# Minibinder design against an Acidobacteriota cupin domain protein

The target was a cupin type-1 domain-containing protein from an Acidobacteriota bacterium, and the sequence used may be one domain of it.

Target sequence: MVMRKWITRTLGALLLGSVTAALGSGSGRNPARTKATGAEPEAKEAMVEHFDAATVEKAFATGKPLLDDSGGRNFKVMGLRRDSPGVVEVHNTDTDIFYVVEDGATFLTGGTLAGGEHTAPDEVRGGTLVGAETRHLAKGDVIVIPKGVPHWFKEVPGSIQYFVVKVR

Starting binder, a three-helix design of 78 residues: MKELIKELKELTKELKELAEEEEGEDYQKLADLVDSADKTFDAYEKKVPNLSEKEKAQVLKIGIKLQEAIERHEKKHA

Here is the predicted structure of the unmutated complex.
Amino acid sequence: MVMRKWITRTLGALLLGSVTAALGSGSGRNPARTKATGAEPEAKEAMVEHFDAATVEKAFATGKPLLDDSGGRNFKVMGLRRDSPGVVEVHNTDTDIFYVVEDGATFLTGGTLAGGEHTAPDEVRGGTLVGAETRHLAKGDVIVIPKGVPHWFKEVPGSIQYFVVKVR
Amino acid sequence: MKELIKELKELTKELKELAEEEEGEDYQKLADLVDSADKTFDAYEKKVPNLSEKEKAQVLKIGIKLQEAIERHEKKHA
Repeated sequence: MVMRKWITRTLGALLLGSVTAALGSGSGRNPARTKATGAEPEAKEAMVEHFDAATVEKAFATGKPLLDDSGGRNFKVMGLRRDSPGVVEVHNTDTDIFYVVEDGATFLTGGTLAGGEHTAPDEVRGGTLVGAETRHLAKGDVIVIPKGVPHWFKEVPGSIQYFVVKVR
Repeated sequence: MKELIKELKELTKELKELAEEEEGEDYQKLADLVDSADKTFDAYEKKVPNLSEKEKAQVLKIGIKLQEAIERHEKKHA
């Protein structure tokens, strides 16, 4: 069947978008991104990564990783916040380690997944869990979810903030 | 198919850069799509030319989502 001509249209949009984005970003936005010193504590020759409390709090607020898996890392470090229930997730290549920083949630693990969709070859999202174990995660709790084990934030009465390490 | 996946990986990288302009839920939606795309294209690049029709359809579906996300972001900031 006819392949969508997505690439040609996208390349055209990228060329137009790139010119526009470059003009917009280059013309009026020259903040001190070129600042050479003081940007990171211990950043010179250290292989140690240190994030102060303010940086960690910002990660919870923005949802952006403290460390992503670029540069060959087999792990990610994140601060996450939920104000509502999630969907079922299965990560066949990641073990998830959660530390609950604030509030809590009703959290289901294991059981048999009914339905769901592969969002990537080793990733499933959605569906329902049958026969899962129910836990009530609370501040101070640690839970380790091995590769291939389904998990679901089923109820979030207020919110939950949790520190996450994902390991391959 | 191999060339398409290569181009889609570049598009994924572009969306990852654009996602840094967002925060909170808006960031998370883009980051989830980027993660899905990265994992899919990395895995399927290794399997070319042996992708099933379902796998080929998933490549196209994710590619459409990437394009739509970039276009939405451009309109928001136009």

The site on the target took in helical residues such as I7 and L11, the stretch from A61 to S70, strand residues K76 and L80, the loop pair T93 and D94, and a strand-and-loop segment from E117 to R125. Every structure and binding outcome here was computed, and none was measured by experiment.

A script chose the mutations, and each candidate was built on the running best and compared with it. Mutations always refer to the binder.

Candidate 1. K54E, in helix 3, left predicted binding unchanged. Neither lysine nor glutamate held a steady contact with the target, which probably explains why reversing the charge mattered so little. The pose shifted, bringing binder L4 against target L11 and L14, but the starting design remained the running best.

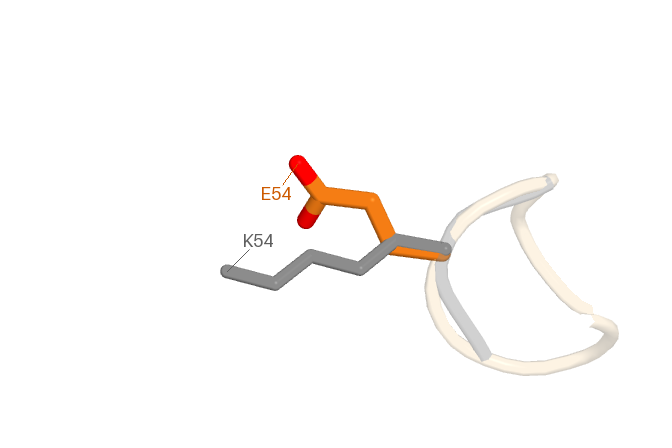
K54E, with the old binder laid onto the new pose and no target residue near enough to draw; close-ups show the old side chain in gray, the new one in orange and target residues in blue. Here and below, any dashes link polar atoms that lie close in one sampled model; some don't hold up in repeat predictions, and the text doesn't count them.

Candidate 2. With L4K, in helix 1, the design ranked about the same. Position 4 had no lasting target contact as either leucine or lysine. The binder moved and its E7 came away from target I7, suggesting that this contact contributed little. The mutation was not kept.

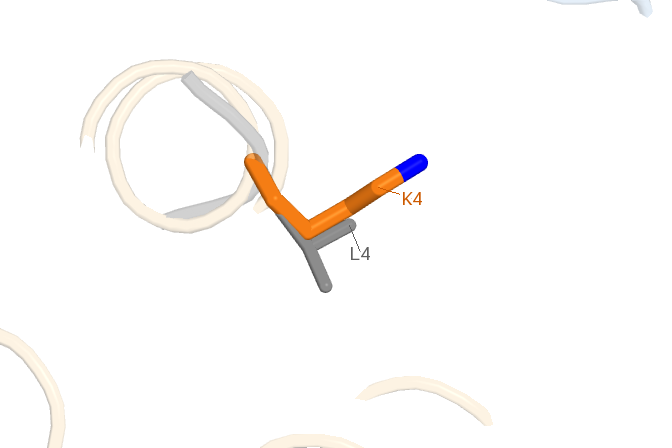
L4K, with the old binder laid onto the new pose and no target residue within drawing range.

Candidate 3. L8Q in helix 1 and S36P in helix 2 together ranked far worse, and the binder could not be placed reliably. Binder L8 had only grazed target I7, whereas binder S36 had rested against target T119 and hydrogen-bonded to its backbone. Proline lacks the hydroxyl for such a bond and tends to kink a helix, while glutamine may have disturbed the binder's own hydrophobic packing. Either could have been responsible, and both were dropped.

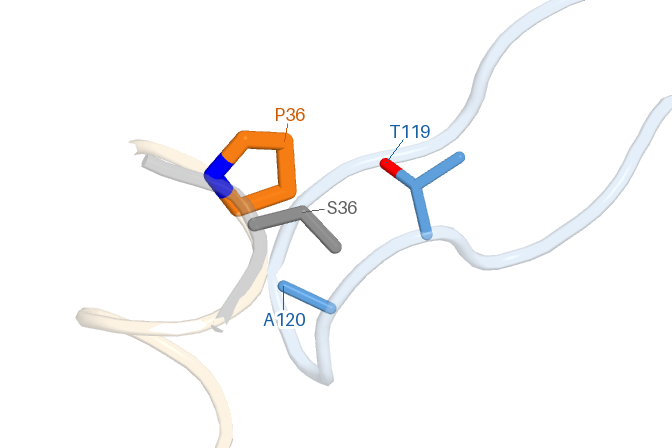
S36P beside target T119 and A120, with the variant laid onto the earlier design's pose.

Candidate 4. E22K, in the loop between helices 1 and 2, was predicted to bind far more weakly, with no dependable pose. Binder E22 had hydrogen-bonded to target K64 through its own backbone, which lysine could also do, so that contact alone did not explain the result. A positive charge may have been unwelcome near target K64, or may have altered the loop's shape. Glutamate stayed.

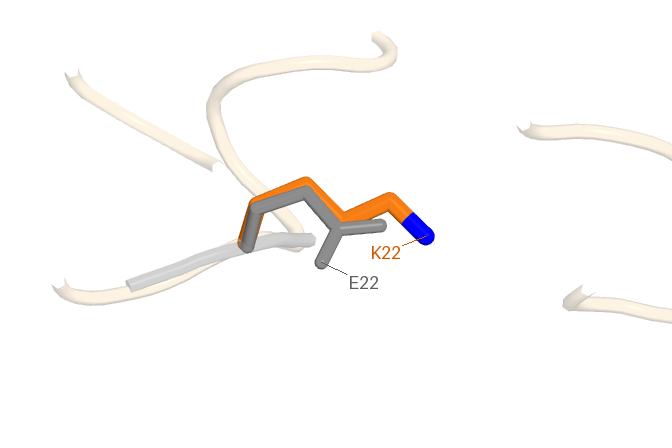
E22K, with the variant laid onto the earlier design's pose and no target residue close enough to show.

Candidate 5. A37G, in helix 2, improved predicted binding and became the running best. Neither residue had a steady target contact. Nearby, binder K39 gained packing against target A120, while binder E7 lost its contact with target I7. Glycine usually destabilizes a helix, but here it may have let helix 2 settle differently; the contacts gave no direct explanation.

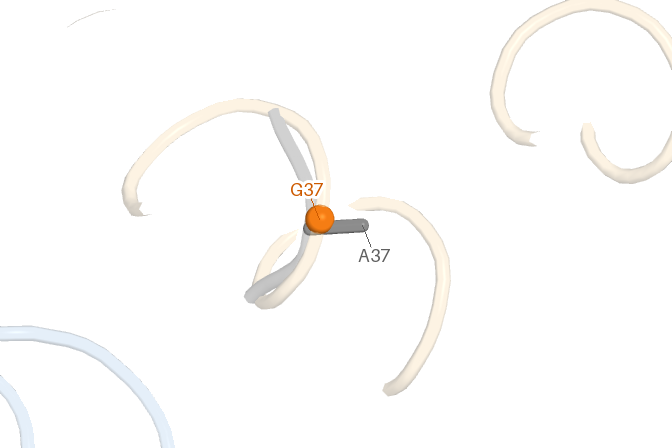
A37G, with the old binder laid onto the new pose and no target residue near enough to appear.

Candidate 6. Computed binding went down sharply with L8S in helix 1 and Q58A in helix 3, and no reliable pose emerged. In the running best, binder L8 had no regular target contact, and binder Q58 lightly brushed target H118 through P121. Alanine may have been too short to reach that segment, or serine may have weakened the binder's core. The two effects could not be separated, and neither mutation was kept.

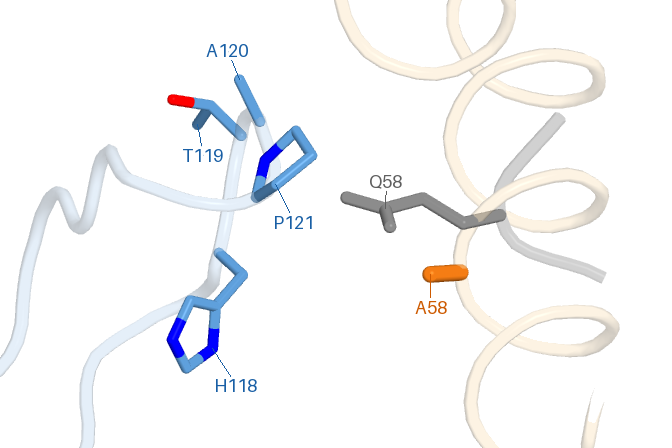
Q58A near target H118, T119, A120 and P121, with the variant laid onto the earlier design's pose.

Candidate 7. K39E, in helix 2, was expected to be a much weaker binder and had no trustworthy placement. The lysine had lain against target A120 and formed a salt bridge with target E123. Glutamate would remove that bridge and bring a negative charge toward target D94, D122 and E123, making repulsion the likely cause. The running best stood.

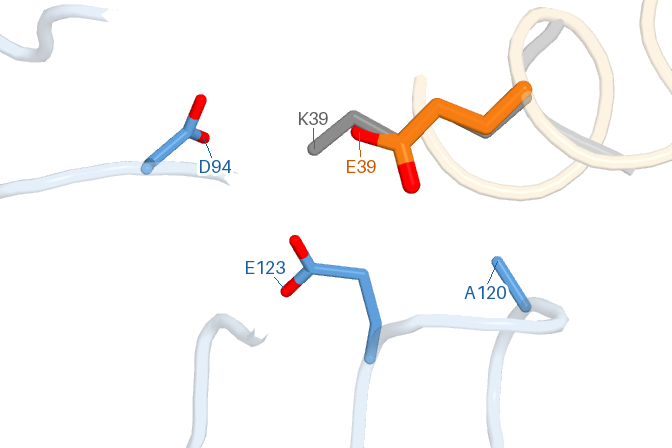
K39E facing target D94, A120 and E123, with the variant laid onto the earlier design's pose.

Candidate 8. D32E, in helix 2, made no appreciable difference to predicted binding. Both acids formed a salt bridge with target R125, so the longer side chain preserved the same chemistry. A shift in pose brought binder I70 and E74 against target R4 without evident benefit, and the candidate was set aside.

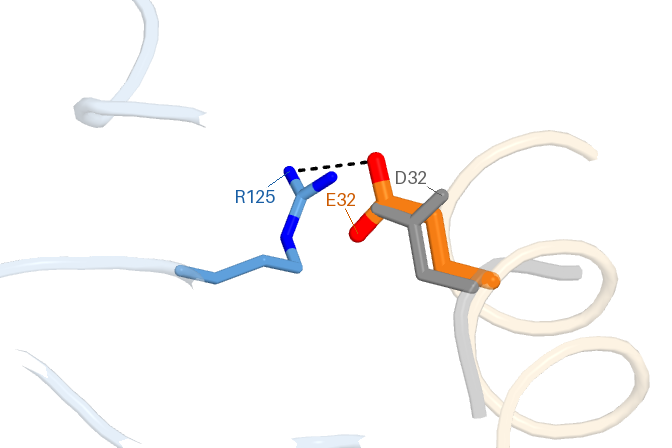
D32E next to target R125.

Candidate 9. Q28M and K39R, both in helix 2, ranked better together and were carried forward. Binder Q28 had hydrogen-bonded to the backbone of target G63, and methionine packed against that residue instead. In the shifted pose, binder R39 kept the lysine's contacts with target A120 and E123. It added salt bridges to target D94 and D122, a hydrogen bond to target T93 and packing against target E123. Arginine's broad guanidinium group can engage several acceptors at once, which plausibly suited this acidic patch, though neither mutation was tried alone.

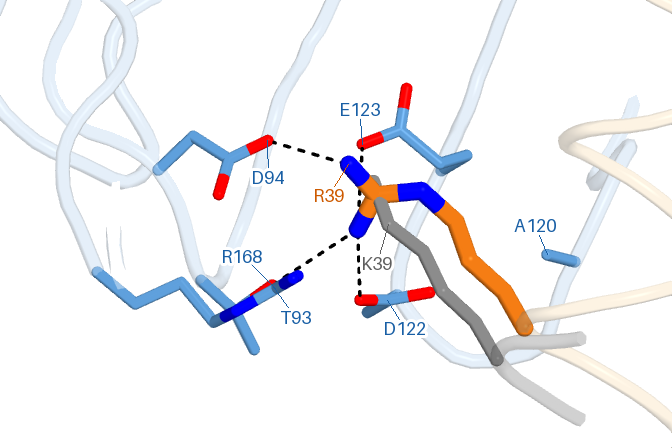
K39R among target T93, D94, A120, D122, E123 and R168.

Candidate 10. The pairing of L11V in helix 1 with E68F in helix 3 ranked level with the running best. Neither position touched the target consistently before or after, so the smaller hydrophobic residue and the new aromatic ring apparently had little to offer the interface. The pose moved and binder E14 met target M3. Both mutations were left behind.

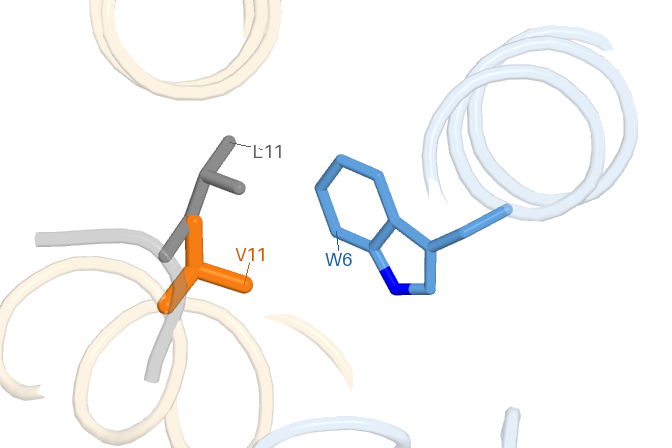
L11V near target W6.

Candidate 11. R39V in helix 2, combined with K61W in helix 3, greatly reduced predicted binding and left the pose uncertain. Valine could not reproduce the arginine's polar bonds to target T93, D94, D122 and E123. Tryptophan could not replace the salt bridge from binder K61 to target E117. Each mutation removed a positive charge facing acidic residues, so either or both may have caused the drop. Neither was retained.

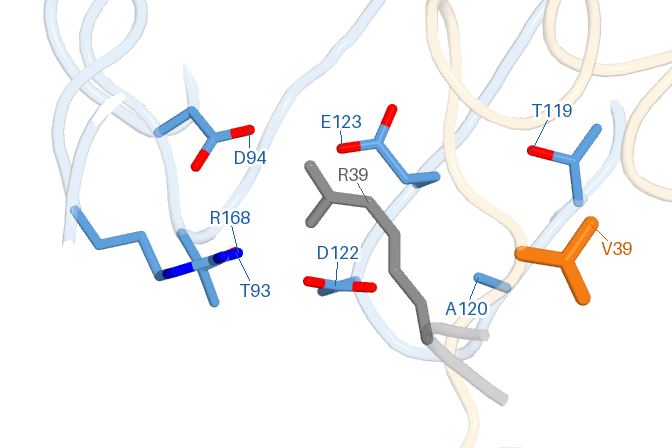
R39V amid target T93, D94, A120, D122 and E123, with the variant laid onto the earlier design's pose.

Candidate 12. L11S in helix 1 with R39F in helix 2 ranked far worse, yielding no credible pose. Binder L11 had made no steady target contact, although serine might have loosened the fold. Phenylalanine offered bulk but no charge to the acidic patch that binder R39 had engaged. As with glutamate and valine, the result fitted a need for positive charge at position 39, but it did not isolate that effect. The running best was unchanged.

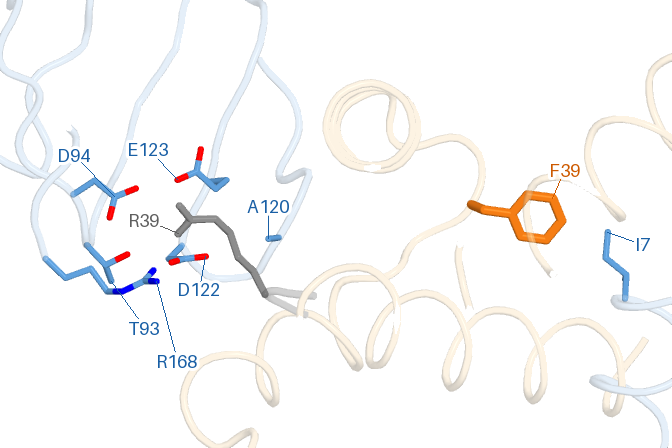
R39F by target T93, D94, A120, D122 and E123, with the variant laid onto the earlier design's pose.

Candidate 13. With D32E in helix 2 and Q58L in helix 3, the design was predicted to bind more tightly and became the running best. Binder E32 kept the salt bridge to target R125 and also lay against that residue. Binder L58 traded glutamine's hydrogen bond to the target H118 backbone for nonpolar contact with target A120. As the pose shifted, binder K61 took up a hydrogen bond to that same backbone and binder M28 reached target L80, while binder S36 stopped packing against target T119. D32E alone had been neutral in an earlier background, which hinted at a role for the leucine or the combination.

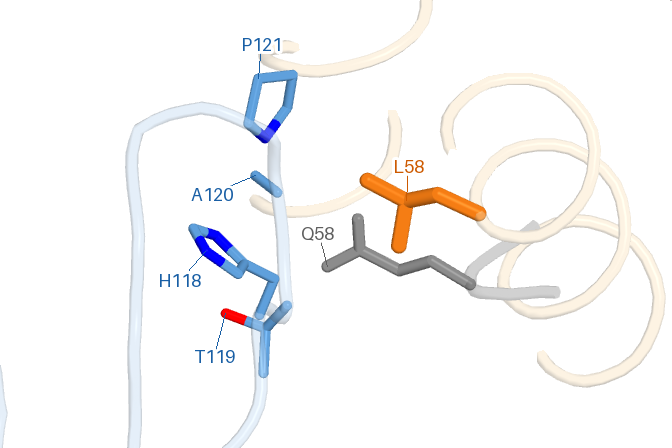
Q58L alongside target H118, T119, A120 and P121.

Candidate 14. L60F and G63V, both in helix 3, sent computed binding steeply down. Binder L60 had rested against target L11, but phenylalanine held no steady contact. Valine at binder position 63 pressed against target L11, which the glycine had only skimmed. The pose shifted, binder I70 met target M3, and binder D35 no longer sat close to the like-charged target E123. The added bulk may have spoiled the fit against the target's helix, outweighing those changes. Both mutations were discarded.

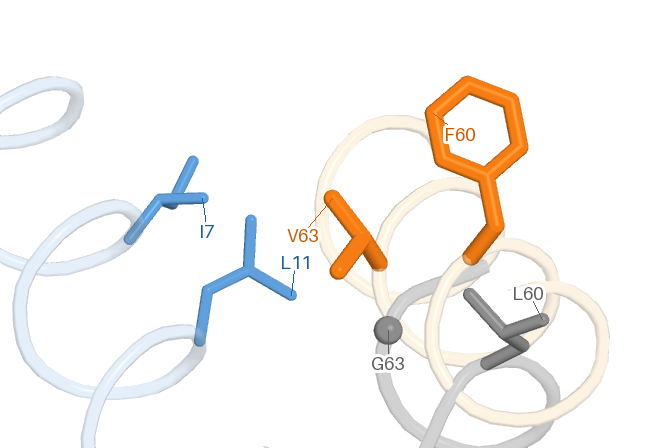
L60F and G63V near target I7 and L11, with the old binder laid onto the new pose.

Candidate 15. D26E in helix 2 together with L60F in helix 3 was expected to bind much more weakly, and its placement was unreliable. Binder D26 had no persistent target contact and its replacement was conservative, whereas binder L60 had been in contact with target L11. L60F had now appeared in two poorly ranked candidates, making the aromatic ring the likelier cause, although it was never tested alone. Neither mutation was adopted.

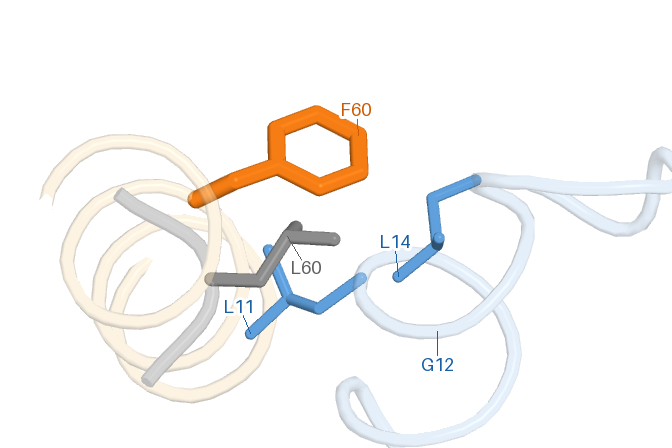
L60F near target L11, G12 and L14, with the variant laid onto the earlier design's pose.

The best design overall was candidate 13, which carried Q28M, D32E, A37G, K39R and Q58L. It ranked far better than the start, and its interface was predicted with confidence.

Final sequence: MKELIKELKELTKELKELAEEEEGEDYMKLAELVDSGDRTFDAYEKKVPNLSEKEKALVLKIGIKLQEAIERHEKKHA

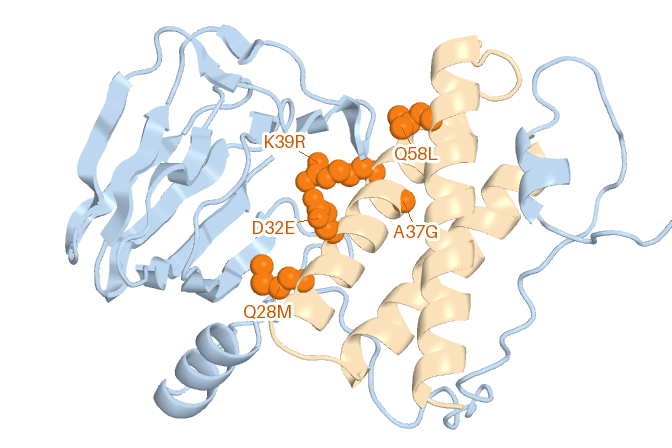
The whole final complex, with the target in pale blue, the binder in pale orange and side chains that differ from the start as orange spheres.

The predictions favored complementary charges along the site. The clearest case was a positive residue at binder position 39, facing target D94, D122 and E123, with arginine in the best designs. Binder K61 paired with target E117, an acid at binder 32 with target R125, and binder D35 with target K76. Binder K16 paired with target D68 and binder E20 with target K64, though positions 16, 20 and 35 were never varied.

The favored design also used flexible or aliphatic hydrophobic side chains: binder M28 against target G63 and L80, binder L58 against target A120, and binder L4 and L60 against target L11. Binder Y27 covered target G63 to P65, and binder T40 and Y44 met target P121. The binder's E22 to G24 loop made backbone hydrogen bonds to target T62 and K64, and binder S36 bonded to the target T119 backbone. Glycine was preferred to alanine at binder 37, for unclear reasons.

The predictions argued most directly against glutamate at binder 39 and lysine at binder 22. On the weaker evidence of paired mutations, they also disfavored uncharged residues at binder 39 or 61, added bulk at 60 or 63, proline at 36, alanine at 58, and polar replacements for binder L8 or serine for binder L11.